User: The target is a DUF433 domain-containing protein from a Dehalococcoidia bacterium, possibly just one domain of it.

Target sequence: MEKIVEDFIEIGPDGTAYLRGTDIAVADIIFVYNNSGGSFAAIARHFPELSEEQVDAAFLYFEENTAQVYRDLSNRY

Starting antibody Fv: VH: EVQLVESGGGLVQPGGSLRLSCAASGFTFDDYDIHWVRQAPGKGLEWVAYIIAGVGRTSYADSVKGRFTISADTSKNTAYLQMNSLRAEDTAVYYCARVGYHEGGISVGALQYWGQGTLVTVSS VL: DIQMTQSPSSLSASVGDRVTITCRASQSSKLGFAWYQQKPGKAPKLLIYSATNLQSGVPSRFSGSRSGTDFTLTISSLQPEDFATYYCQQGFFSRPLTFGQGTKVEIK

Predicted complex (target, then binder):
Amino acid sequence: MEKIVEDFIEIGPDGTAYLRGTDIAVADIIFVYNNSGGSFAAIARHFPELSEEQVDAAFLYFEENTAQVYRDLSNRY
Amino acid sequence: EVQLVESGGGLVQPGGSLRLSCAASGFTFDDYDIHWVRQAPGKGLEWVAYIIAGVGRTSYADSVKGRFTISADTSKNTAYLQMNSLRAEDTAVYYCARVGYHEGGISVGALQYWGQGTLVTVSS
Amino acid sequence: DIQMTQSPSSLSASVGDRVTITCRASQSSKLGFAWYQQKPGKAPKLLIYSATNLQSGVPSRFSGSRSGTDFTLTISSLQPEDFATYYCQQGFFSRPLTFGQGTKVEIK
Repeated sequence: MEKIVEDFIEIGPDGTAYLRGTDIAVADIIFVYNNSGGSFAAIARHFPELSEEQVDAAFLYFEENTAQVYRDLSNRY
Repeated sequence: EVQLVESGGGLVQPGGSLRLSCAASGFTFDDYDIHWVRQAPGKGLEWVAYIIAGVGRTSYADSVKGRFTISADTSKNTAYLQMNSLRAEDTAVYYCARVGYHEGGISVGALQYWGQGTLVTVSS
Repeated sequence: DIQMTQSPSSLSASVGDRVTITCRASQSSKLGFAWYQQKPGKAPKLLIYSATNLQSGVPSRFSGSRSGTDFTLTISSLQPEDFATYYCQQGFFSRPLTFGQGTKVEIK
């Protein structure tokens, strides 16, 4: 579980948590989830390049870093 | 109101095939994962498969891989479970279910909505 | 693979008793963890999502908690309508859902 987060999540220069190798923040995934009524299909449509493992990693990161992800949400939206 | 209705259960011989249907209403069918969960008589719950029709994603339990196929017809708001090479251990009530949404909370895989189930009996 | 050990397999209790059911999961994540109630001849009913959050319409005598990989469902004061079988469940998008074996709660 923690290894999957390490493999897929990196902290950018601005302190924002990103999916490694992308410009997609964990906060972006949480934003789409919340605004779509909890739709995984909405996440997949909005970020078609992401694998299910990458999406899992984003949610697992969020669970352990909730305050940071909400700060990232506030800064981006 | 979210509703799920299963149909297509019945008696079938070992090695036979059966197709179950899960007719959905009250939500945007393409947006949500639809799951099949089964329960053998007197036994616990066993997850079988899911589909996200809008993006064509599926997953299967190891016990059914290669024998069962989940699919959907989005024009009919219906998911299907094609069951081939049936075995006695596939005898169960088959439920379809959908994940919930919880404003203010995030949940993954919590199945809020369930149908009443359809019985599949695999017997000589 | 996710593995779940639910205990006890059955219990008997009196109306008003505090009842505790435990699942040991292979994963500590709360987001993919849920509790269900099932009465004979009925589909399961979601009680708790994300390990600790009460589903809308579920009585407040039900609560969920987590310590590491140990997850607990508590009924603070057992009522006659709580006579049922209870299941835990864990899973994520990339992994299959796994249910515990069930706990049958019988009223003395």

What site does the antibody cover?

Advisor: A mostly helical surface, where Y33, F40 and F59 are accompanied by acidic E52, D56 and E63, basic R45, and a loop at G37 to S39. All structures and outcomes here are computed, not measured. Target residues have no prefix, while H: and L: mark the antibody's heavy and light chains, each numbered sequentially. Every round modifies the best design so far, the incumbent, and its mutations carry forward only if it ranks better.

User: What does L:F92L + L:F93Y do?

Advisor: In CDR-L3, L:F92 lies against D56 and L60, while L:F93 contacts F40, V55 and F59 and makes a backbone hydrogen bond to D56. Computed binding goes up, making this the incumbent. Leucine keeps both contacts, and tyrosine keeps F40 and the bond but trades V55 and F59 for E52. A smaller neighbour may help the ring settle, though neither mutation is tested alone.

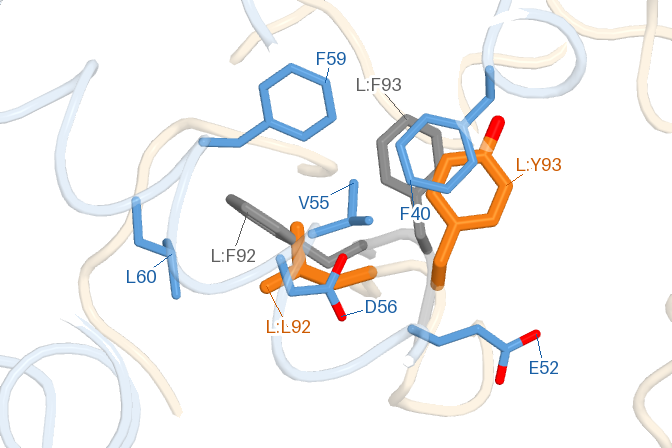
L:F92L + L:F93Y with F40, E52, D56 and L60, showing old side chains in gray, new ones in orange and target residues in blue. Dashes in these pictures mark polar contacts in a single prediction; the text counts only contacts that most of the models share.

User: And H:Y101F + L:Y93F?

Advisor: H:Y101 in CDR-H3 rests on G37 and G38, and L:Y93 on F40 and E52. The ranking is essentially unchanged, so the incumbent stays. H:F101 adds N34, while L:F93 exchanges E52 for Y33, V55 and F59. Neither hydroxyl seems essential here, unless opposing effects cancel.

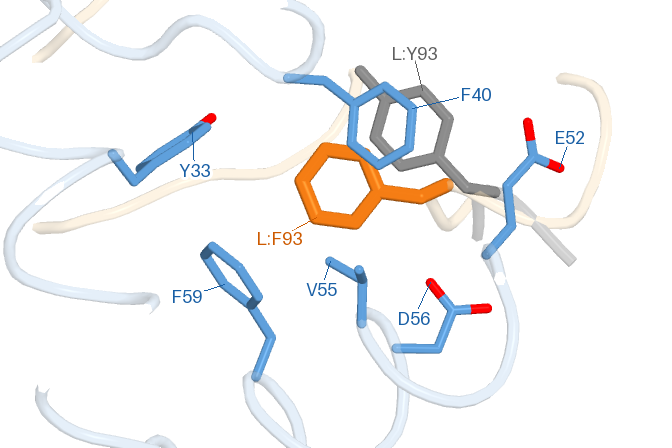
L:Y93F with Y33, F40, E52 and F59.

User: What about H:D30K + H:D31Q in CDR-H1?

Advisor: H:D30 only grazes A41 and R45, whereas H:D31 forms a salt bridge with R45 and a backbone bond to S39. The design ranks worse. Lysine remains peripheral, and glutamine keeps the bond but loses the bridge. Negative charge probably suits the neighbourhood of R45.

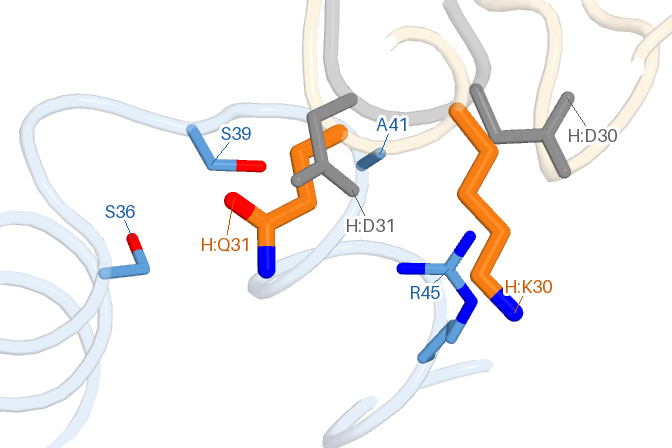
H:D30K + H:D31Q with S39, A41 and R45.

User: How does H:G105E + L:Y93D fare?

Advisor: H:G105 in CDR-H3 brushes Y33, and L:Y93 contacts F40, E52 and D56. This is a predicted loss. Glutamate hardly engages the target, while aspartate keeps F40 and the backbone bond but puts negative charge beside D56, where repulsion is likely.

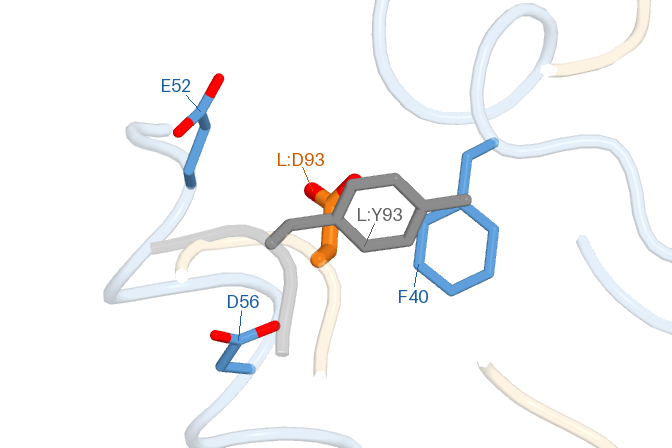
L:Y93D with F40, E52 and D56.

User: What happens with H:V55L + L:L92H?

Advisor: H:V55 in CDR-H2 touches A44 and R45, and L:L92 touches D56 and L60. The modelled interaction gets weaker. H:L55 sits against A41 and A44, but L:H92 leaves both its partners and merely skims F40. That lost packing may be the cost.

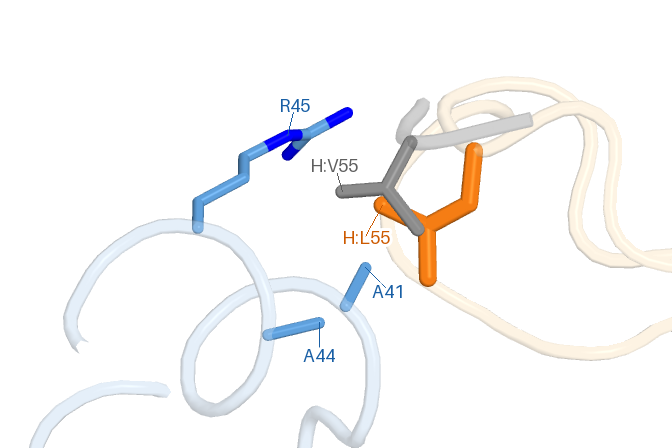
H:V55L with A41, A44 and R45.

User: And H:Y101H + L:L31N?

Advisor: H:Y101 covers G37 and G38, while L:L31 in CDR-L1 leans on F59 and E63. Computed binding goes down. Histidine bonds to the G37 backbone, but asparagine makes only glancing contact. Losing nonpolar cover on F59 may outweigh a new salt bridge between L:R66 and E63.

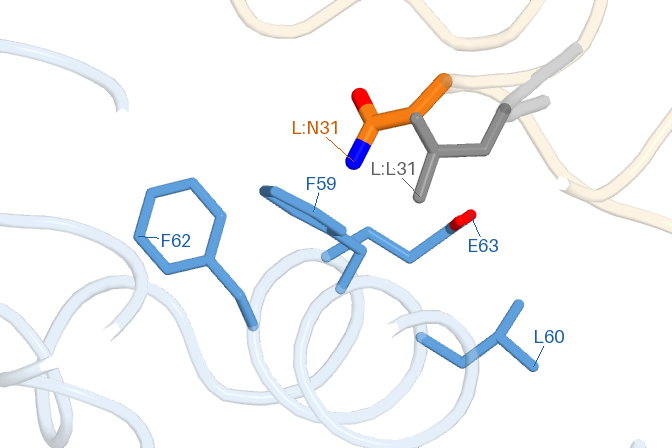
L:L31N with F59, F62 and E63.

User: What of L:Y93D + L:R95L?

Advisor: L:Y93 meets F40, E52 and D56, while L:R95 scarcely reaches I4 and D56. This ranks far worse. No reliable bound arrangement emerges, so contacts cannot explain it. Making CDR-L3 more negative beside an acidic patch is a plausible cause.

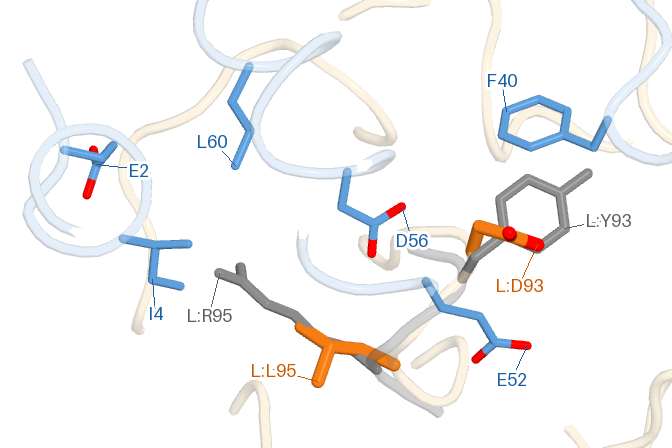
L:Y93D + L:R95L with E2, F40, E52 and D56.

User: What does H:D30P + H:R57G + L:L92Y give?

Advisor: H:D30 is peripheral, H:R57 in CDR-H2 bonds to the L50 backbone, and L:L92 contacts D56 and L60. The predicted loss is large, and the antibody's placement becomes uncertain. Proline and glycine could reshape the loops, or tyrosine could crowd the site, but there are no dependable contacts to judge by.

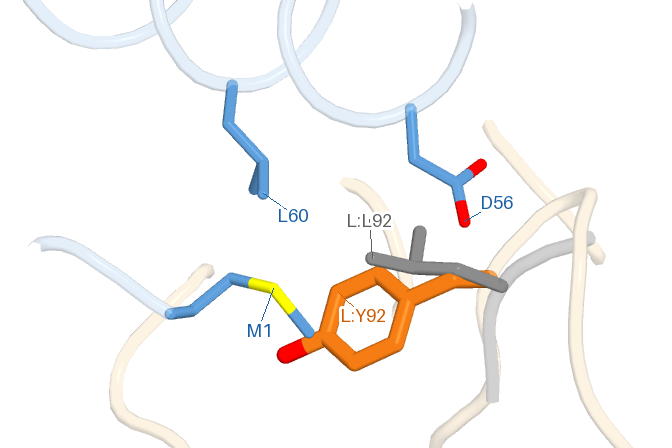
L:L92Y with M1, D56 and L60.

User: How about L:Y93F + L:S94T?

Advisor: L:Y93 rests on F40 and E52. L:S94 touches E52 and E53 and bonds to D56 through both backbone and side chain. The variant is a poorer predicted binder. Phenylalanine keeps its partners, and threonine keeps the bonds but shifts from E53 to D56, while H:R57 loses its L50 bond. Since L:Y93F appeared in a neutral pair earlier, threonine's branching is a tentative suspect.

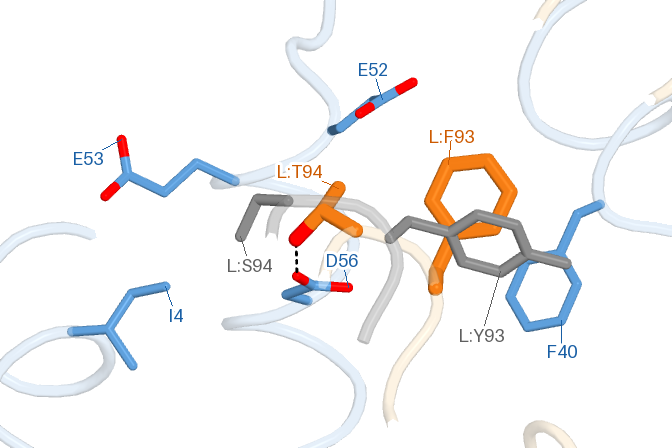
L:Y93F + L:S94T with F40, E52, E53 and D56.

User: And H:G105V + H:V108I + H:G109S in CDR-H3?

Advisor: H:G105 brushes Y33, and the other two have no consistent target contact. The modelled interaction gets stronger, and all three mutations join the incumbent. H:I108 now reaches F59, while H:V105 and H:S109 make no lasting contact. The longer side chain may fill a hydrophobic gap and replacing glycines may stiffen the loop, but their shares cannot be separated.

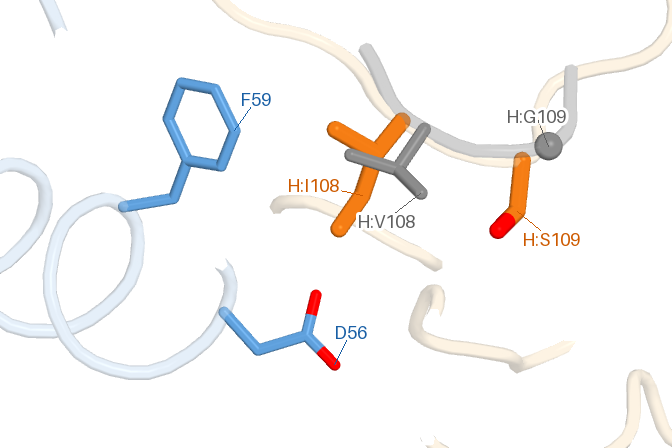
H:V108I + H:G109S with D56 and F59.

User: What about H:Y32F + L:S94N?

Advisor: H:Y32 in CDR-H1 bonds to the G37 backbone, and L:S94 engages E52, E53 and D56. This is a predicted gain, and both carry forward. Phenylalanine lies against G37 and G38, while asparagine retains everything except the side-chain bond to D56. H:Y101 also gains hydrogen bonds to N34. These, with ring packing on the exposed glycine backbone, may more than repay the lost bonds.

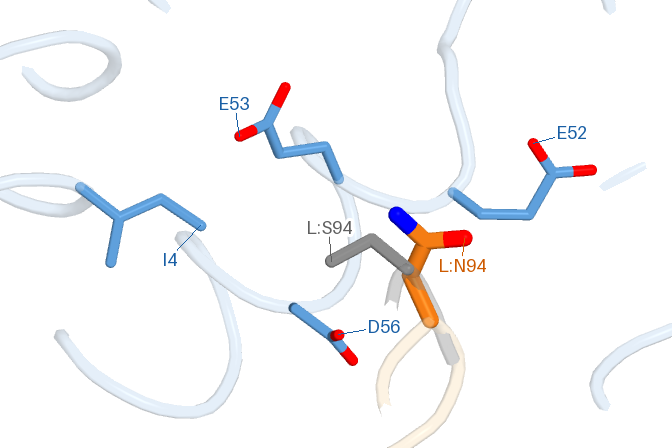
L:S94N with E52, E53 and D56.

User: How does H:F32N + H:I106F do?

Advisor: H:F32 covers G37 and G38, and H:I106 in CDR-H3 sits among Y33, F59 and F62. Computed binding drops sharply. Asparagine disengages, while H:F106 adds I30 and N34 and H:I108 loses Y33. Uncovering the glycines or crowding the aromatic patch could be responsible, despite the added contacts.

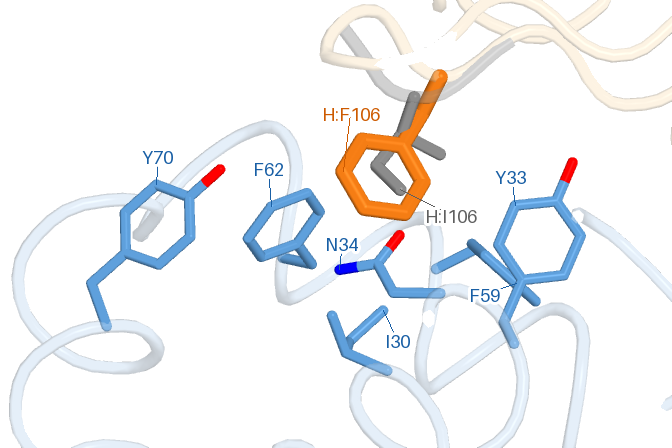
H:I106F with I30, Y33, N34, F59 and F62.

User: And H:F32Y + H:G54D + L:K30Y?

Advisor: H:F32 lies on the glycine pair, H:G54 in CDR-H2 grazes R45, and L:K30 in CDR-L1 makes a backbone bond to E63. The result is a much poorer predicted binder. Yet H:Y32 bonds to G37, H:D54 forms a salt bridge with R45, and L:Y30 keeps its bond while leaning on E63. These contacts do not explain the decline, though H:Y101 losing its Y33 contact and an N34 bond may contribute.

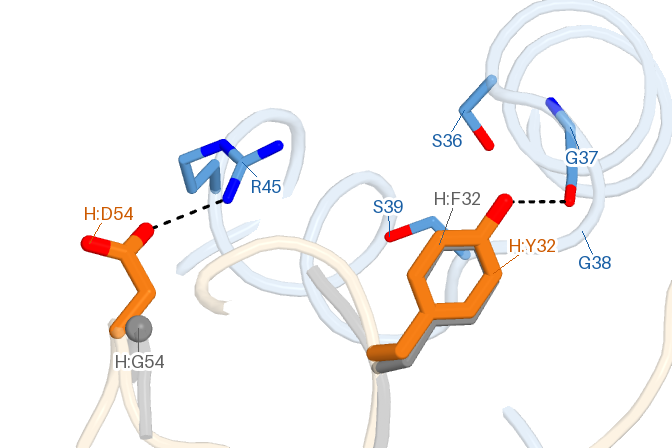
H:F32Y + H:G54D with G37, G38 and R45.

User: What comes of H:I108P + L:L92F?

Advisor: In the incumbent, H:I108 touches Y33, F40 and F59, and L:L92 touches D56 and L60. The modelled interaction gets much weaker. Proline retains only F40, and phenylalanine moves to F59. The backbone bonds from H:S107 to Y33 and L:Y93 to D56 disappear, suggesting that both loops are displaced.

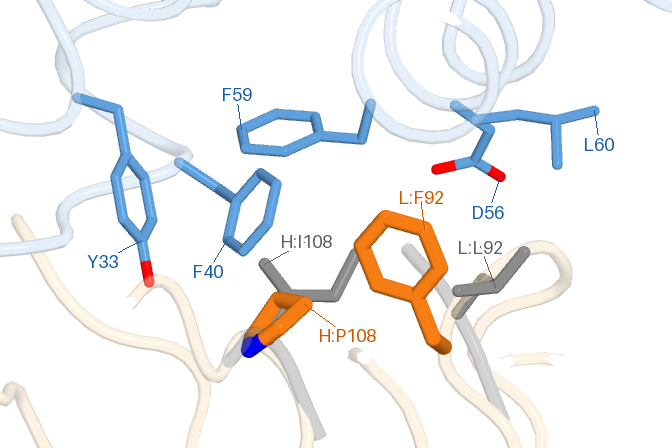
H:I108P + L:L92F with Y33, F40, F59 and L60.

User: What about H:S107G + L:L92V?

Advisor: H:S107 makes that backbone bond to Y33, and L:L92 spans D56 and L60. The pair ranks far worse. Glycine loses contact, valine hardly reaches L60, and L:Y93 again loses its D56 bond. Glycine may be too flexible here, and valine too short.

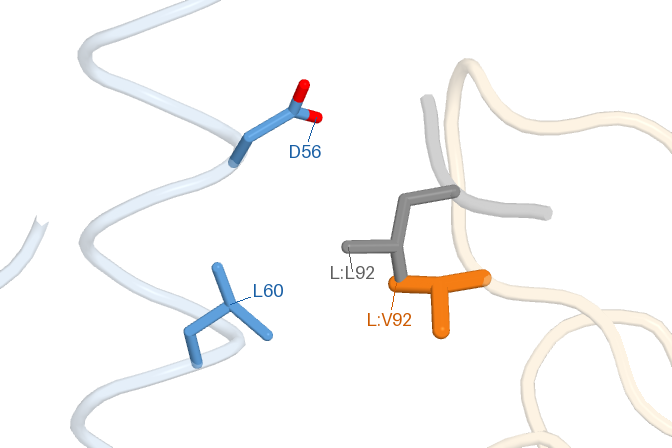
L:L92V with D56 and L60.

User: And H:D31H + H:S107M + L:Y93H?

Advisor: H:D31 pairs with R45 and bonds to S39, H:S107 bonds to Y33, and L:Y93 contacts F40, E52, V55 and D56. A large predicted loss follows. Their backbone bonds survive, but H:H31 lacks the salt bridge, L:H93 misses V55, and H:F32 leaves the glycines. H:D30 takes over pairing with R45, so reduced packing may matter more than charge.

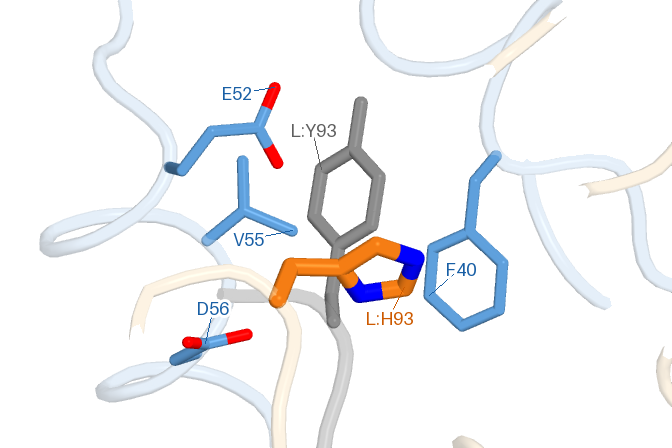
L:Y93H with F40, E52, V55 and D56.

User: How does H:G54Q + L:L31Y fare?

Advisor: H:G54 lightly touches R45, and L:L31 rests on F59 and E63. Computed binding goes down steeply, with no trustworthy arrangement to inspect. Both replacements are bulkier, so crowding is possible.

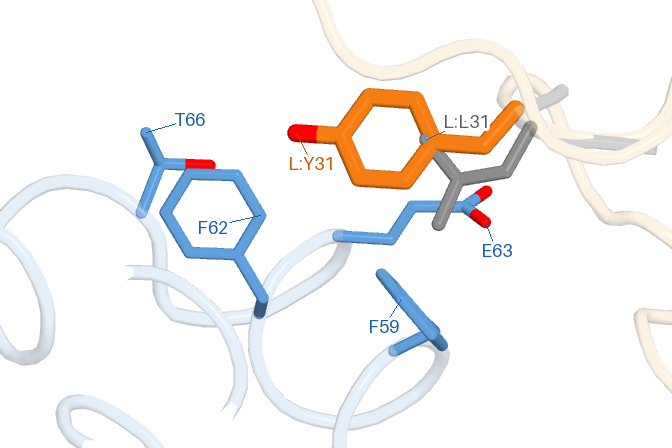
L:L31Y with F59, F62 and E63.

User: Which design is best overall?

Advisor: The incumbent carrying H:Y32F + H:G105V + H:V108I + H:G109S + L:F92L + L:F93Y + L:S94N. It ranks far better than the start, and its interface is confidently predicted.

Its sequence: VH: EVQLVESGGGLVQPGGSLRLSCAASGFTFDDFDIHWVRQAPGKGLEWVAYIIAGVGRTSYADSVKGRFTISADTSKNTAYLQMNSLRAEDTAVYYCARVGYHEGVISISALQYWGQGTLVTVSS VL: DIQMTQSPSSLSASVGDRVTITCRASQSSKLGFAWYQQKPGKAPKLLIYSATNLQSGVPSRFSGSRSGTDFTLTISSLQPEDFATYYCQQGLYNRPLTFGQGTKVEIK

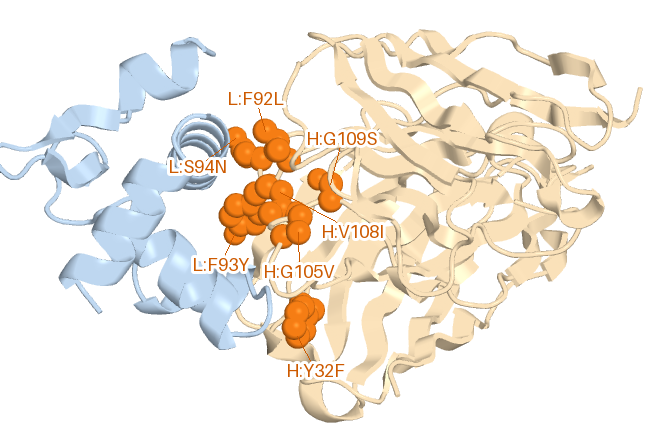
The whole final complex, with the target pale blue, the binder pale orange and side chains that differ from the start as orange spheres.

User: What does this target want from a binder?

Advisor: The predictions favor medium-sized aliphatic side chains on its hydrophobic patch: H:I106 and H:I108 around Y33 and F59, L:L31 on F59, and L:L92 on L60. They favor aromatic rings at H:F32 and H:Y101 over the glycine loop, and at L:Y93 against F40. Around these, acidic H:D31 pairs with R45, while basic H:R57 and L:R95 pair with E52 and E2. Backbone bonds tie H:S107 to Y33, L:K30 to E63, and L:Y93 and L:N94 to D56.

They disfavor negative charge near D56, polar or differently sized replacements for those aliphatic residues, and glycine at H:S107 or proline at H:I108. Because every round combines mutations, these preferences remain inferences about each position.